Interviewer: The target is a YhcH/YjgK/YiaL family protein from Lactobacillaceae, and the binder is a 65-residue minibinder.
Target sequence: MFISNKSDSTATFLSNIPALKPVFDFLKNTDLSSLELGKHDISAGIFANVQEYDTKEEKLGRWESHKKYIDFQYIISGQERIKTTSNSKLTLKDDELDKKDALYYEKYQGSTSLIELHQDDFGVFLPEDAHEACLNLDSVSHVKKAVIKIPYSLLF
Starting binder sequence: GLEDLTQTQLYRRARARVLEVKAEREAAGIPPTPEEEAEALFIISGDVEDPQWPERARAFLRRHQ

Computed backbone of the complex, before any changes:
């Protein structure tokens, strides 16, 4: 798991990984504020799902992870909280791998990491990095987000 | 027409209308049915990649003109 900002050294480090360079090129060369909602192909099976939503209380959140794709979640505007823990600590509730590349988990009351993402922050979630996203920080925020899906096989 | 809107335009218009209808119902003391609440949540979720989302968003806008 990586948590950073577009201007920080972790972003530069990741951008030098050849398989991730198209992701950083896309983010650099696209007018993100005007980007249409929905799917945008990038290259080599990498694509972005561009989303907008209001953040929610944790009671409405849902724990998930992905197997085929790595999640690169980039905040275009707004802010949110994401909870994360290893999926090995969670109890599987719904298997949607075939339909959505998603595993959904039961609510979890044990230890988690709490992440705050603001504009131009991003999180990179590997398949073991389960997350409960789209949560309020202090109050509801309207968020625009690019969820860039990177085939796991491009890196591993 | 509603069919001419981009997905972004449709989402933002549908979200705005859902919030207006909610405010109108609260002022009138008329709670939504469970079905109405579920539909409003689906529209506001912004799940524009769901094949049903665009048509259900347009249906909501037509119903609440």
């Amino acid at each position: 798991m990586f948590i950073s900002n577009k201007s920080d050294s972790t972003a530069t480090f990741l951008s030098n990984i050849p398989a991730l360079k198209p992701v950083f090129d896309f983010l650099k060369n696209t007018d993100l504020s005007s980007l249409e909602l929905g799917k945008h192909d990038i290259s080599a099976g990498i694509f972005a799902n561009v989303q907008e939503y209001d953040t929610k209380e944790e009671k409405l959140g849902r724990w998930e992870s992905h197997k085929k794709y790595i999640d690169f979640q980039y905040i275009i505007s707004g802010q949110e909280r994401i909870k994360t823990t290893s999926n090995s600590k969670l109890t599987l509730k719904d298997d949607e791998l075939d339909k959505k590349d998603a595993l959904y988990y039961e609510k979890y009351q044990g230890s988690t990491s709490l992440i705050e993402l603001h504009q131009d922050d991003f999180g990179v979630f590997l398949p073991e990095d389960a997350h409960e996203a789209c949560l309020n920080l202090d109050s509801v925020s309207h968020v625009k987000k690019a969820v860039i899906k990177i085939p796991y096989s491009l890196l591993f | 027409g509603l069919e001419d809107l981009t997905q972004t335009q449709l989402y933002r218009r549908a979200r705005a209308r859902v919030l207006e209808v909610k405010a109108e119902r609260e002022a009138a003391g008329i709670p939504p049915t469970p079905e109405e609440e579920a539909e409003a949540l689906f529209i506001i979720s912004g799940d524009v990649e769901d094949p049903q989302w665009p048509e259900r968003a347009r249906a909501f806008l037509r119903r609440h003109q």
All structures here are computed models, and every effect on binding is a computed score rather than a laboratory measurement. First, what does T6P do?

Designer: T6 sits in the binder's loop just before helix 1, where it hydrogen-bonds to the target's E36 and rests against it. The substitution is predicted to be deleterious, so the starting design remains the incumbent. P6 keeps only a faint contact with E36. A likely reason is that proline has no hydroxyl to replace threonine's hydrogen bond.

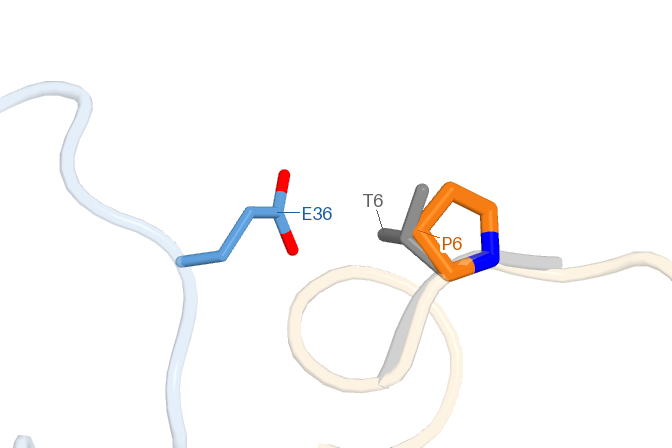
Close-up of T6P, with the old side chain in gray, the new one in orange and the target's E36 in blue. Only one of the repeated predictions is pictured each time, with dashes for its possible hydrogen bonds; the discussion ignores those that don't recur across predictions.

Interviewer: And D47R, in the loop after helix 2?

Designer: D47 has no steady contact with the target. With arginine there, the modelled interface improves, and D47R is carried forward. The local contacts don't explain why: R47 lies near the target's R62, a like charge that should repel it. The neighbours do shift. The binder's Q7 now packs against L37, while its E49 leaves G38 and K39 for N49 and a hydrogen bond to Q51. That rearrangement may account for the gain, but this is only an inference.

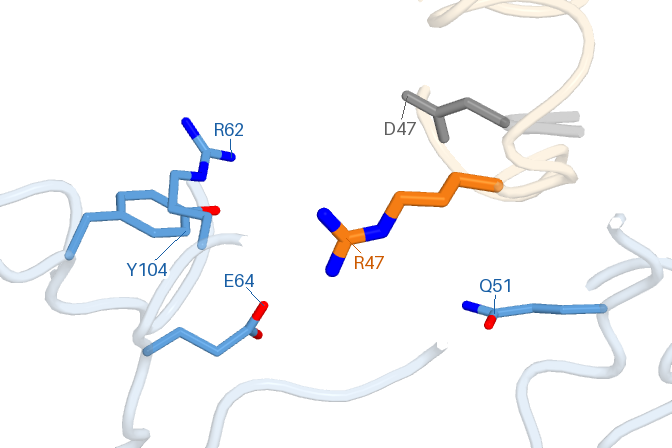
Close-up of D47R with the target's Q51, R62, E64 and Y104.

Interviewer: Take the binder's E49 next, with E49D.

Designer: In the incumbent, E49 packs against the target's N49 and hydrogen-bonds to Q51. The variant underperforms in silico, and E49 stays. D49 makes no steady contact with the target at all. Aspartate carries the same negative charge on a shorter side chain, so reach is the probable problem.

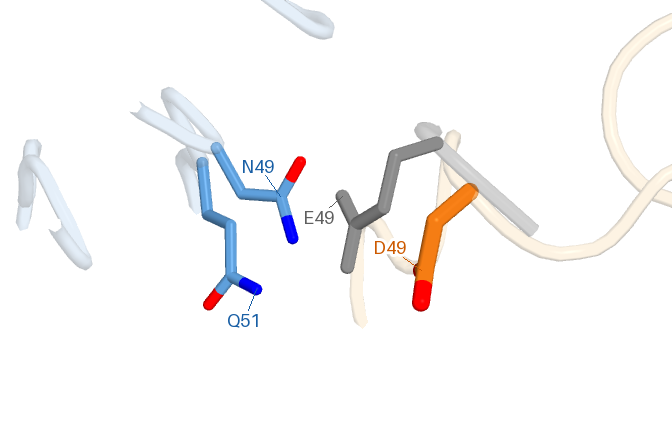
Close-up of E49D with the target's N49 and Q51.

Interviewer: What about S45D, a little earlier in the same loop?

Designer: S45 only grazes the target's E52 and Y53. Here there is a predicted gain, and S45D joins D47R in the incumbent. D45 forms a salt bridge, a pairing of opposite charges, with the target's K56. Serine has no charge to offer that lysine, which plausibly explains the improvement.

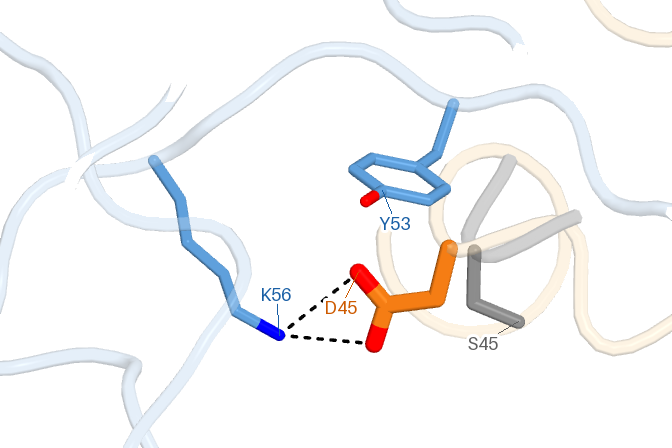
Close-up of S45D with the target's Y53 and K56.

Interviewer: Now two substitutions together: R15G and E49D.

Designer: R15, on helix 1, forms a salt bridge with the target's D54 and packs against H142. E49 still contacts N49 and Q51. The pair is predicted to be strongly deleterious, and neither substitution is kept. The model no longer places the binder reliably, so there are no new contacts to interpret. Glycine cannot replace arginine's salt bridge, which probably contributes. E49D is already unfavorable alone, however, and R15G is not tested separately.

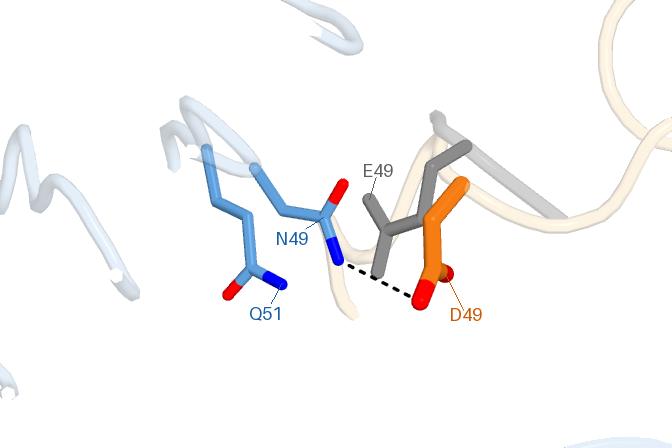
Close-up of E49D from the variant that also carries R15G, with the target's N49 and Q51.

Interviewer: Back on helix 1, how does Y11M fare?

Designer: Y11 packs against the target's L37, E52 and H142, and its side chain hydrogen-bonds to the backbone of E52. With methionine, the modelled interface deteriorates sharply, so Y11 stays. Again the model gives no dependable placement. Methionine cannot make tyrosine's hydroxyl hydrogen bond, but without a trustworthy pose the cause of so large a loss remains open.

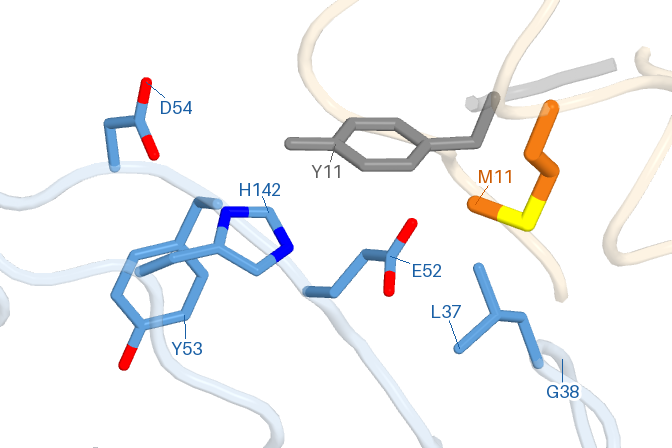
Close-up of Y11M with the target's L37, G38, E52, Y53, D54 and H142.

Interviewer: Could an aromatic residue serve at position 49, as in E49F?

Designer: The glutamate it replaces touches N49 and hydrogen-bonds to Q51. E49F is predicted to be deleterious, and the incumbent is unchanged. F49 still packs against N49, but the hydrogen bond to Q51 is gone. Phenylalanine's side chain is nonpolar and cannot restore it, which is a reasonable explanation for the loss.

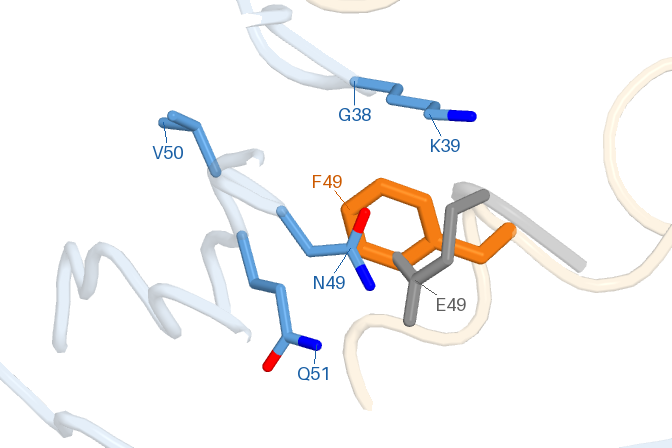
Close-up of E49F with the target's G38, K39, N49, V50 and Q51.

Interviewer: And E49L, which is nonpolar but not aromatic?

Designer: The starting point is the same: packing on N49 and a hydrogen bond to Q51. This variant also underperforms the incumbent in silico, so glutamate remains. L49 behaves much like F49, keeping the contact with N49 and losing the bond to Q51. The likely lesson is that a nonpolar side chain, ringed or not, doesn't replace glutamate's polar contact.

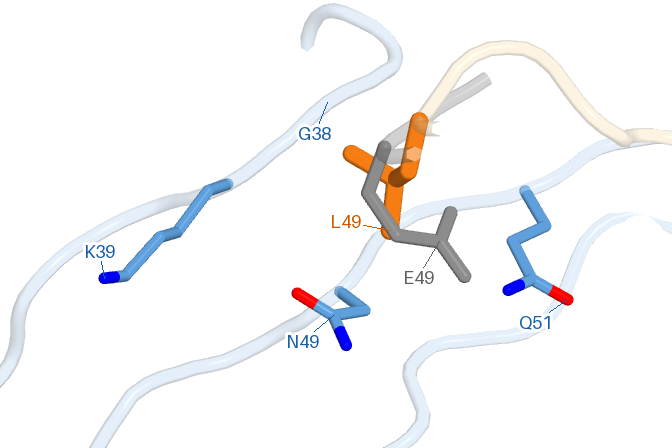
Close-up of E49L with the target's G38, K39, N49 and Q51.

Interviewer: Position 11 again, this time Y11E?

Designer: Y11 has its contacts with L37, E52 and H142 to lose, along with the hydrogen bond to E52's backbone. A large predicted loss follows, and tyrosine is retained. The model offers no reliable pose for the variant. One plausible factor is charge: the substitution puts a negative side chain in a place where tyrosine touches the target's negative E52.

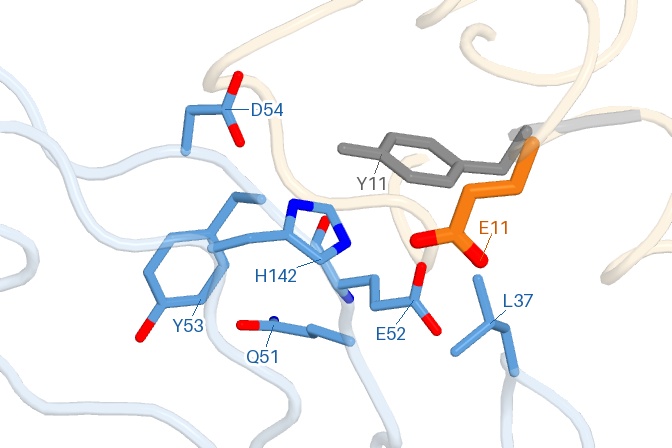
Close-up of Y11E, with the variant laid onto the earlier design's pose, and the target's L37, Q51, E52, Y53, D54 and H142.

Interviewer: What happens with G46I, between the two loop substitutions already carried forward?

Designer: G46 lightly touches Q51, E52 and Y53. The substitution is predicted to be far worse for binding, and glycine stays. Yet I46 gains contacts: it packs against L37, Q51 and E52, and its backbone hydrogen-bonds with E52's. R47 also picks up packing on Q51 and Y53, though it comes near the like-charged K56. Meanwhile V48 loses L37, and E49 loses its hydrogen bond to Q51. Isoleucine's bulk may displace these neighbours, but the contacts don't fully explain so large a drop.

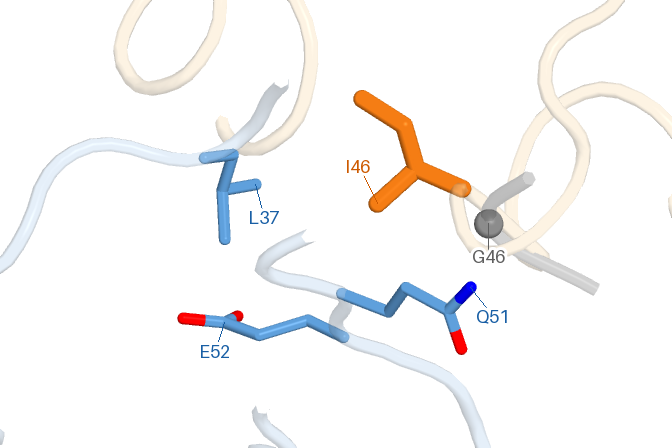
Close-up of G46I with the target's L37, Q51 and E52.

Interviewer: V48 touches L37. What does V48F do?

Designer: That packing on L37 is V48's one clear contact. V48F outperforms the incumbent in silico and is carried forward. F48 packs on L37 too, probably offering it a larger nonpolar surface. The surroundings change in both directions. G46 gains a backbone hydrogen bond with E52, and R47 packs on Q51. Against that, D45 loses its salt bridge with K56, R47 loses one with E64, and E49 no longer packs on N49.

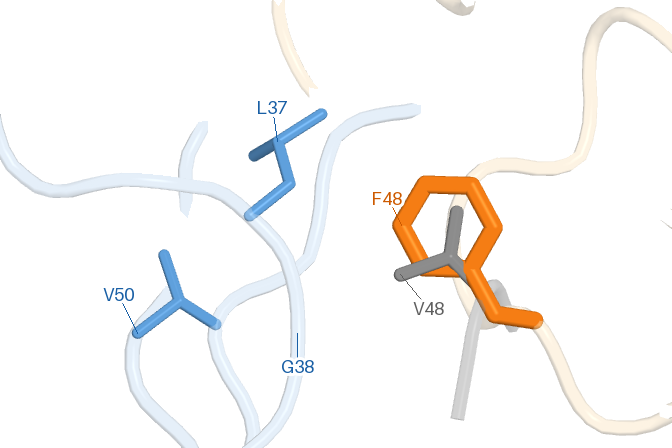
Close-up of V48F with the target's L37, G38 and V50.

Interviewer: So D45 has lost its partner. What does D45E do?

Designer: D45 now just grazes E52. Even so, the variant is predicted to be strongly deleterious, and aspartate stays. E45 touches E52 just as weakly, so its own contacts explain little. Elsewhere, G46 loses its backbone hydrogen bond with E52, and R47 loses its packing on Q51 and approaches the like-charged K100. Q7 trades packing on L37 for a hydrogen bond to that residue's backbone. Charge is unchanged, so the extra length may disturb the loop, but that is tentative.

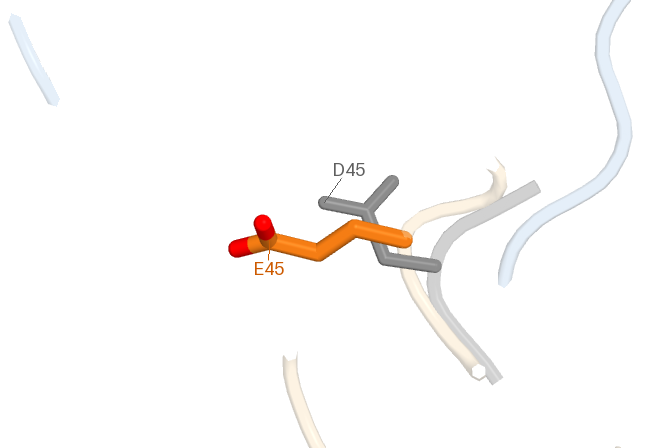
Close-up of D45E, where no target residue is close enough to be drawn.

Interviewer: Next, another pair: Q7L and I44T.

Designer: Q7, on helix 1, packs on L37. I44, on helix 2, has slight contact with E52, Y53 and D54. Together the substitutions are predicted to be beneficial, and both enter the incumbent. L7 still packs on L37, and T44 keeps the same slight contacts. T6 stops packing on E36, and T8 loses a backbone hydrogen bond to it. A nonpolar leucine plausibly suits L37 better than glutamine does, but the two substitutions are never separated, so neither can claim the gain.

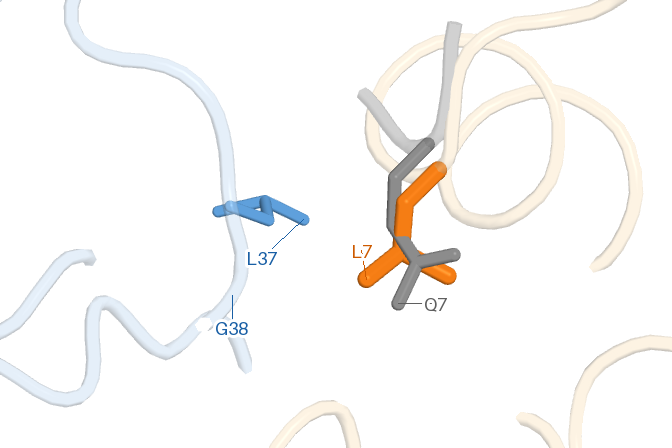
Close-up of Q7L with the target's L37 and G38.

Interviewer: And R12M with R15Q, both on helix 1?

Designer: R12 forms a salt bridge with E52, despite the like-charged K144 nearby. R15 pairs with D54 and also hydrogen-bonds to and packs on H142. The modelled interface deteriorates greatly, so both arginines stay. M12 and Q15 keep only traces of contact with E52 and H142, and Y11 loses H142 as well. Both replacements are uncharged, so losing two salt bridges is the likely reason. How much each arginine matters alone is unresolved.

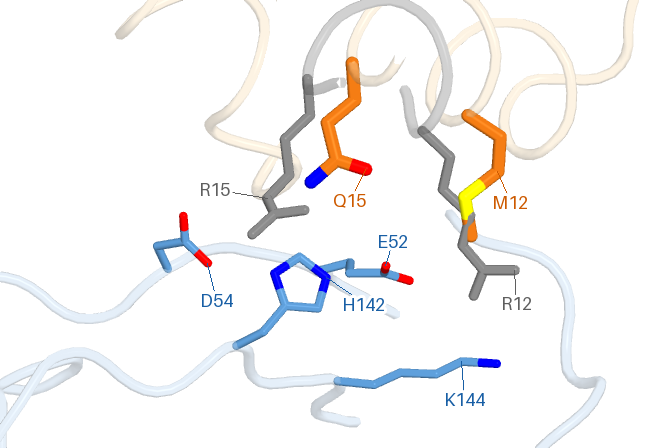
Close-up of R12M and R15Q with the target's E52, D54, H142 and K144.

Interviewer: How does Y11L compare?

Designer: Tyrosine still holds L37, E52 and H142, plus the hydrogen bond to E52's backbone. This substitution is predicted to be neutral, and Y11 remains in the incumbent. L11 keeps its packing on L37 and E52 but loses H142 and the hydrogen bond. Its nonpolar contacts may compensate. Methionine is nonpolar too and scores far worse, but it is tested before V48F, Q7L and I44T are in place, so the two results aren't directly comparable.

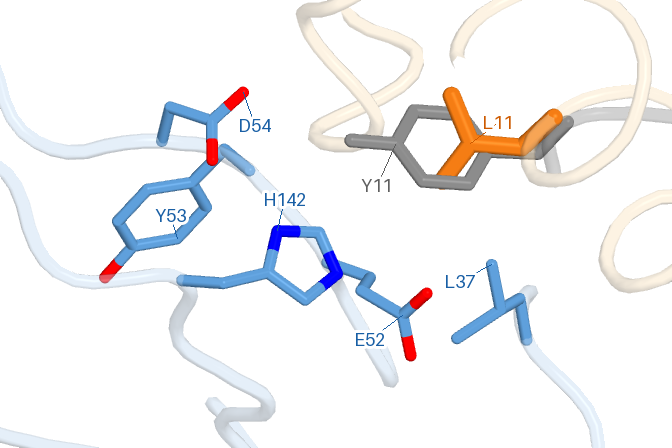
Close-up of Y11L with the target's L37, E52, Y53, D54 and H142.

Interviewer: What about F48L?

Designer: F48 packs on L37. Replacing it brings a predicted loss, and phenylalanine stays. L48 still packs on L37, but L7 loses its own contact there. Leucine is smaller and lacks the aromatic ring, so it probably covers L37 less well, which agrees with the gain from V48F.

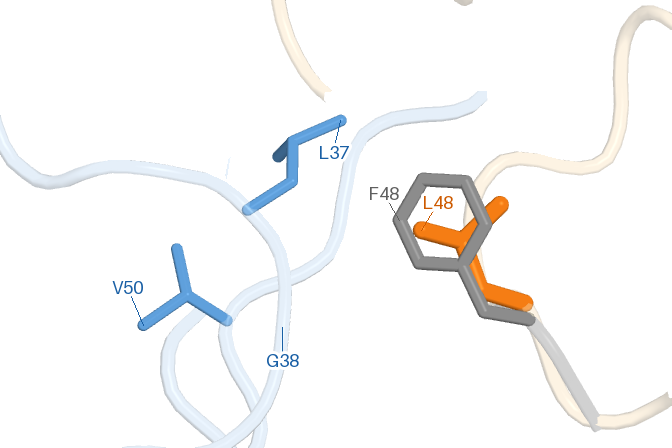
Close-up of F48L with the target's L37, G38 and V50.

Interviewer: And T8D together with E49L?

Designer: T8 hydrogen-bonds to E36 and to L37's backbone, and packs on L37. E49 now forms salt bridges with R62 and K100. The pair is predicted to be deleterious, and neither substitution is adopted. D8 keeps the bond to L37's backbone but loses the one to E36, while L49 has no steady contact. T6, L7 and Y11 each lose a contact as well. An acid beside E36 and the loss of E49's charge both plausibly hurt, but their shares can't be separated.

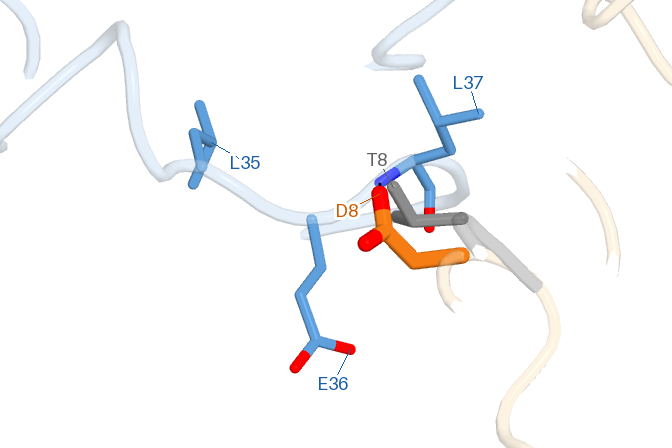
Close-up of T8D with the target's L35, E36 and L37.

Interviewer: Where does that leave the design?

Designer: The best variant carries S45D, D47R, V48F, Q7L and I44T, and is predicted to be far better than the start.
Final binder sequence: GLEDLTLTQLYRRARARVLEVKAEREAAGIPPTPEEEAEALFITDGRFEDPQWPERARAFLRRHQ

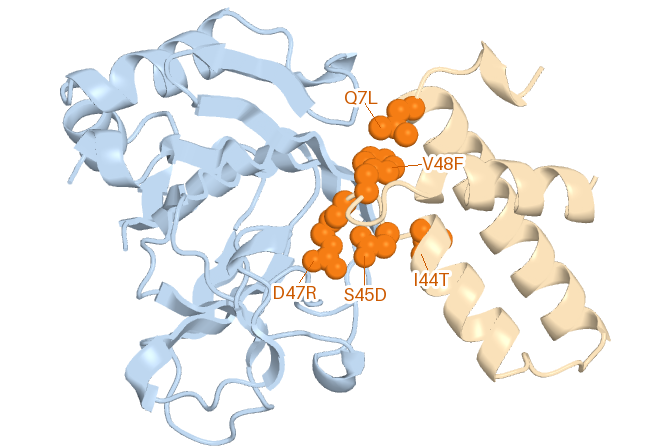
The whole final complex, with the target in pale blue, the binder in pale orange and the side chains that differ from the start as orange spheres.

Interviewer: So what does this target want from a binder?

Designer: The predictions favor nonpolar cover over the target's L37, with phenylalanine at 48 ahead of valine or leucine. Leucine at 7 fits that pattern, though it arrives with I44T.

On helix 1, they favor positive charge at 12 and 15, facing E52 and D54, though those arginines are only ever replaced alongside another substitution. Position 11 suits tyrosine or, in the later background, leucine. Glutamate and methionine score badly there in the earlier one. Near E36, threonine at 6 is favored over proline, and threonine at 8 looks suitable, though it is tested only in a pair.

In the loop, glutamate at 49 is the steadiest preference: aspartate, phenylalanine and leucine all score worse alone. Glycine at 46 is favored over isoleucine, and aspartate at 45 over serine or glutamate. Arginine at 47 helps for reasons the contacts leave unclear.

What to avoid, then, is acid facing E52, bulk at 46, and the loss of charge at 49.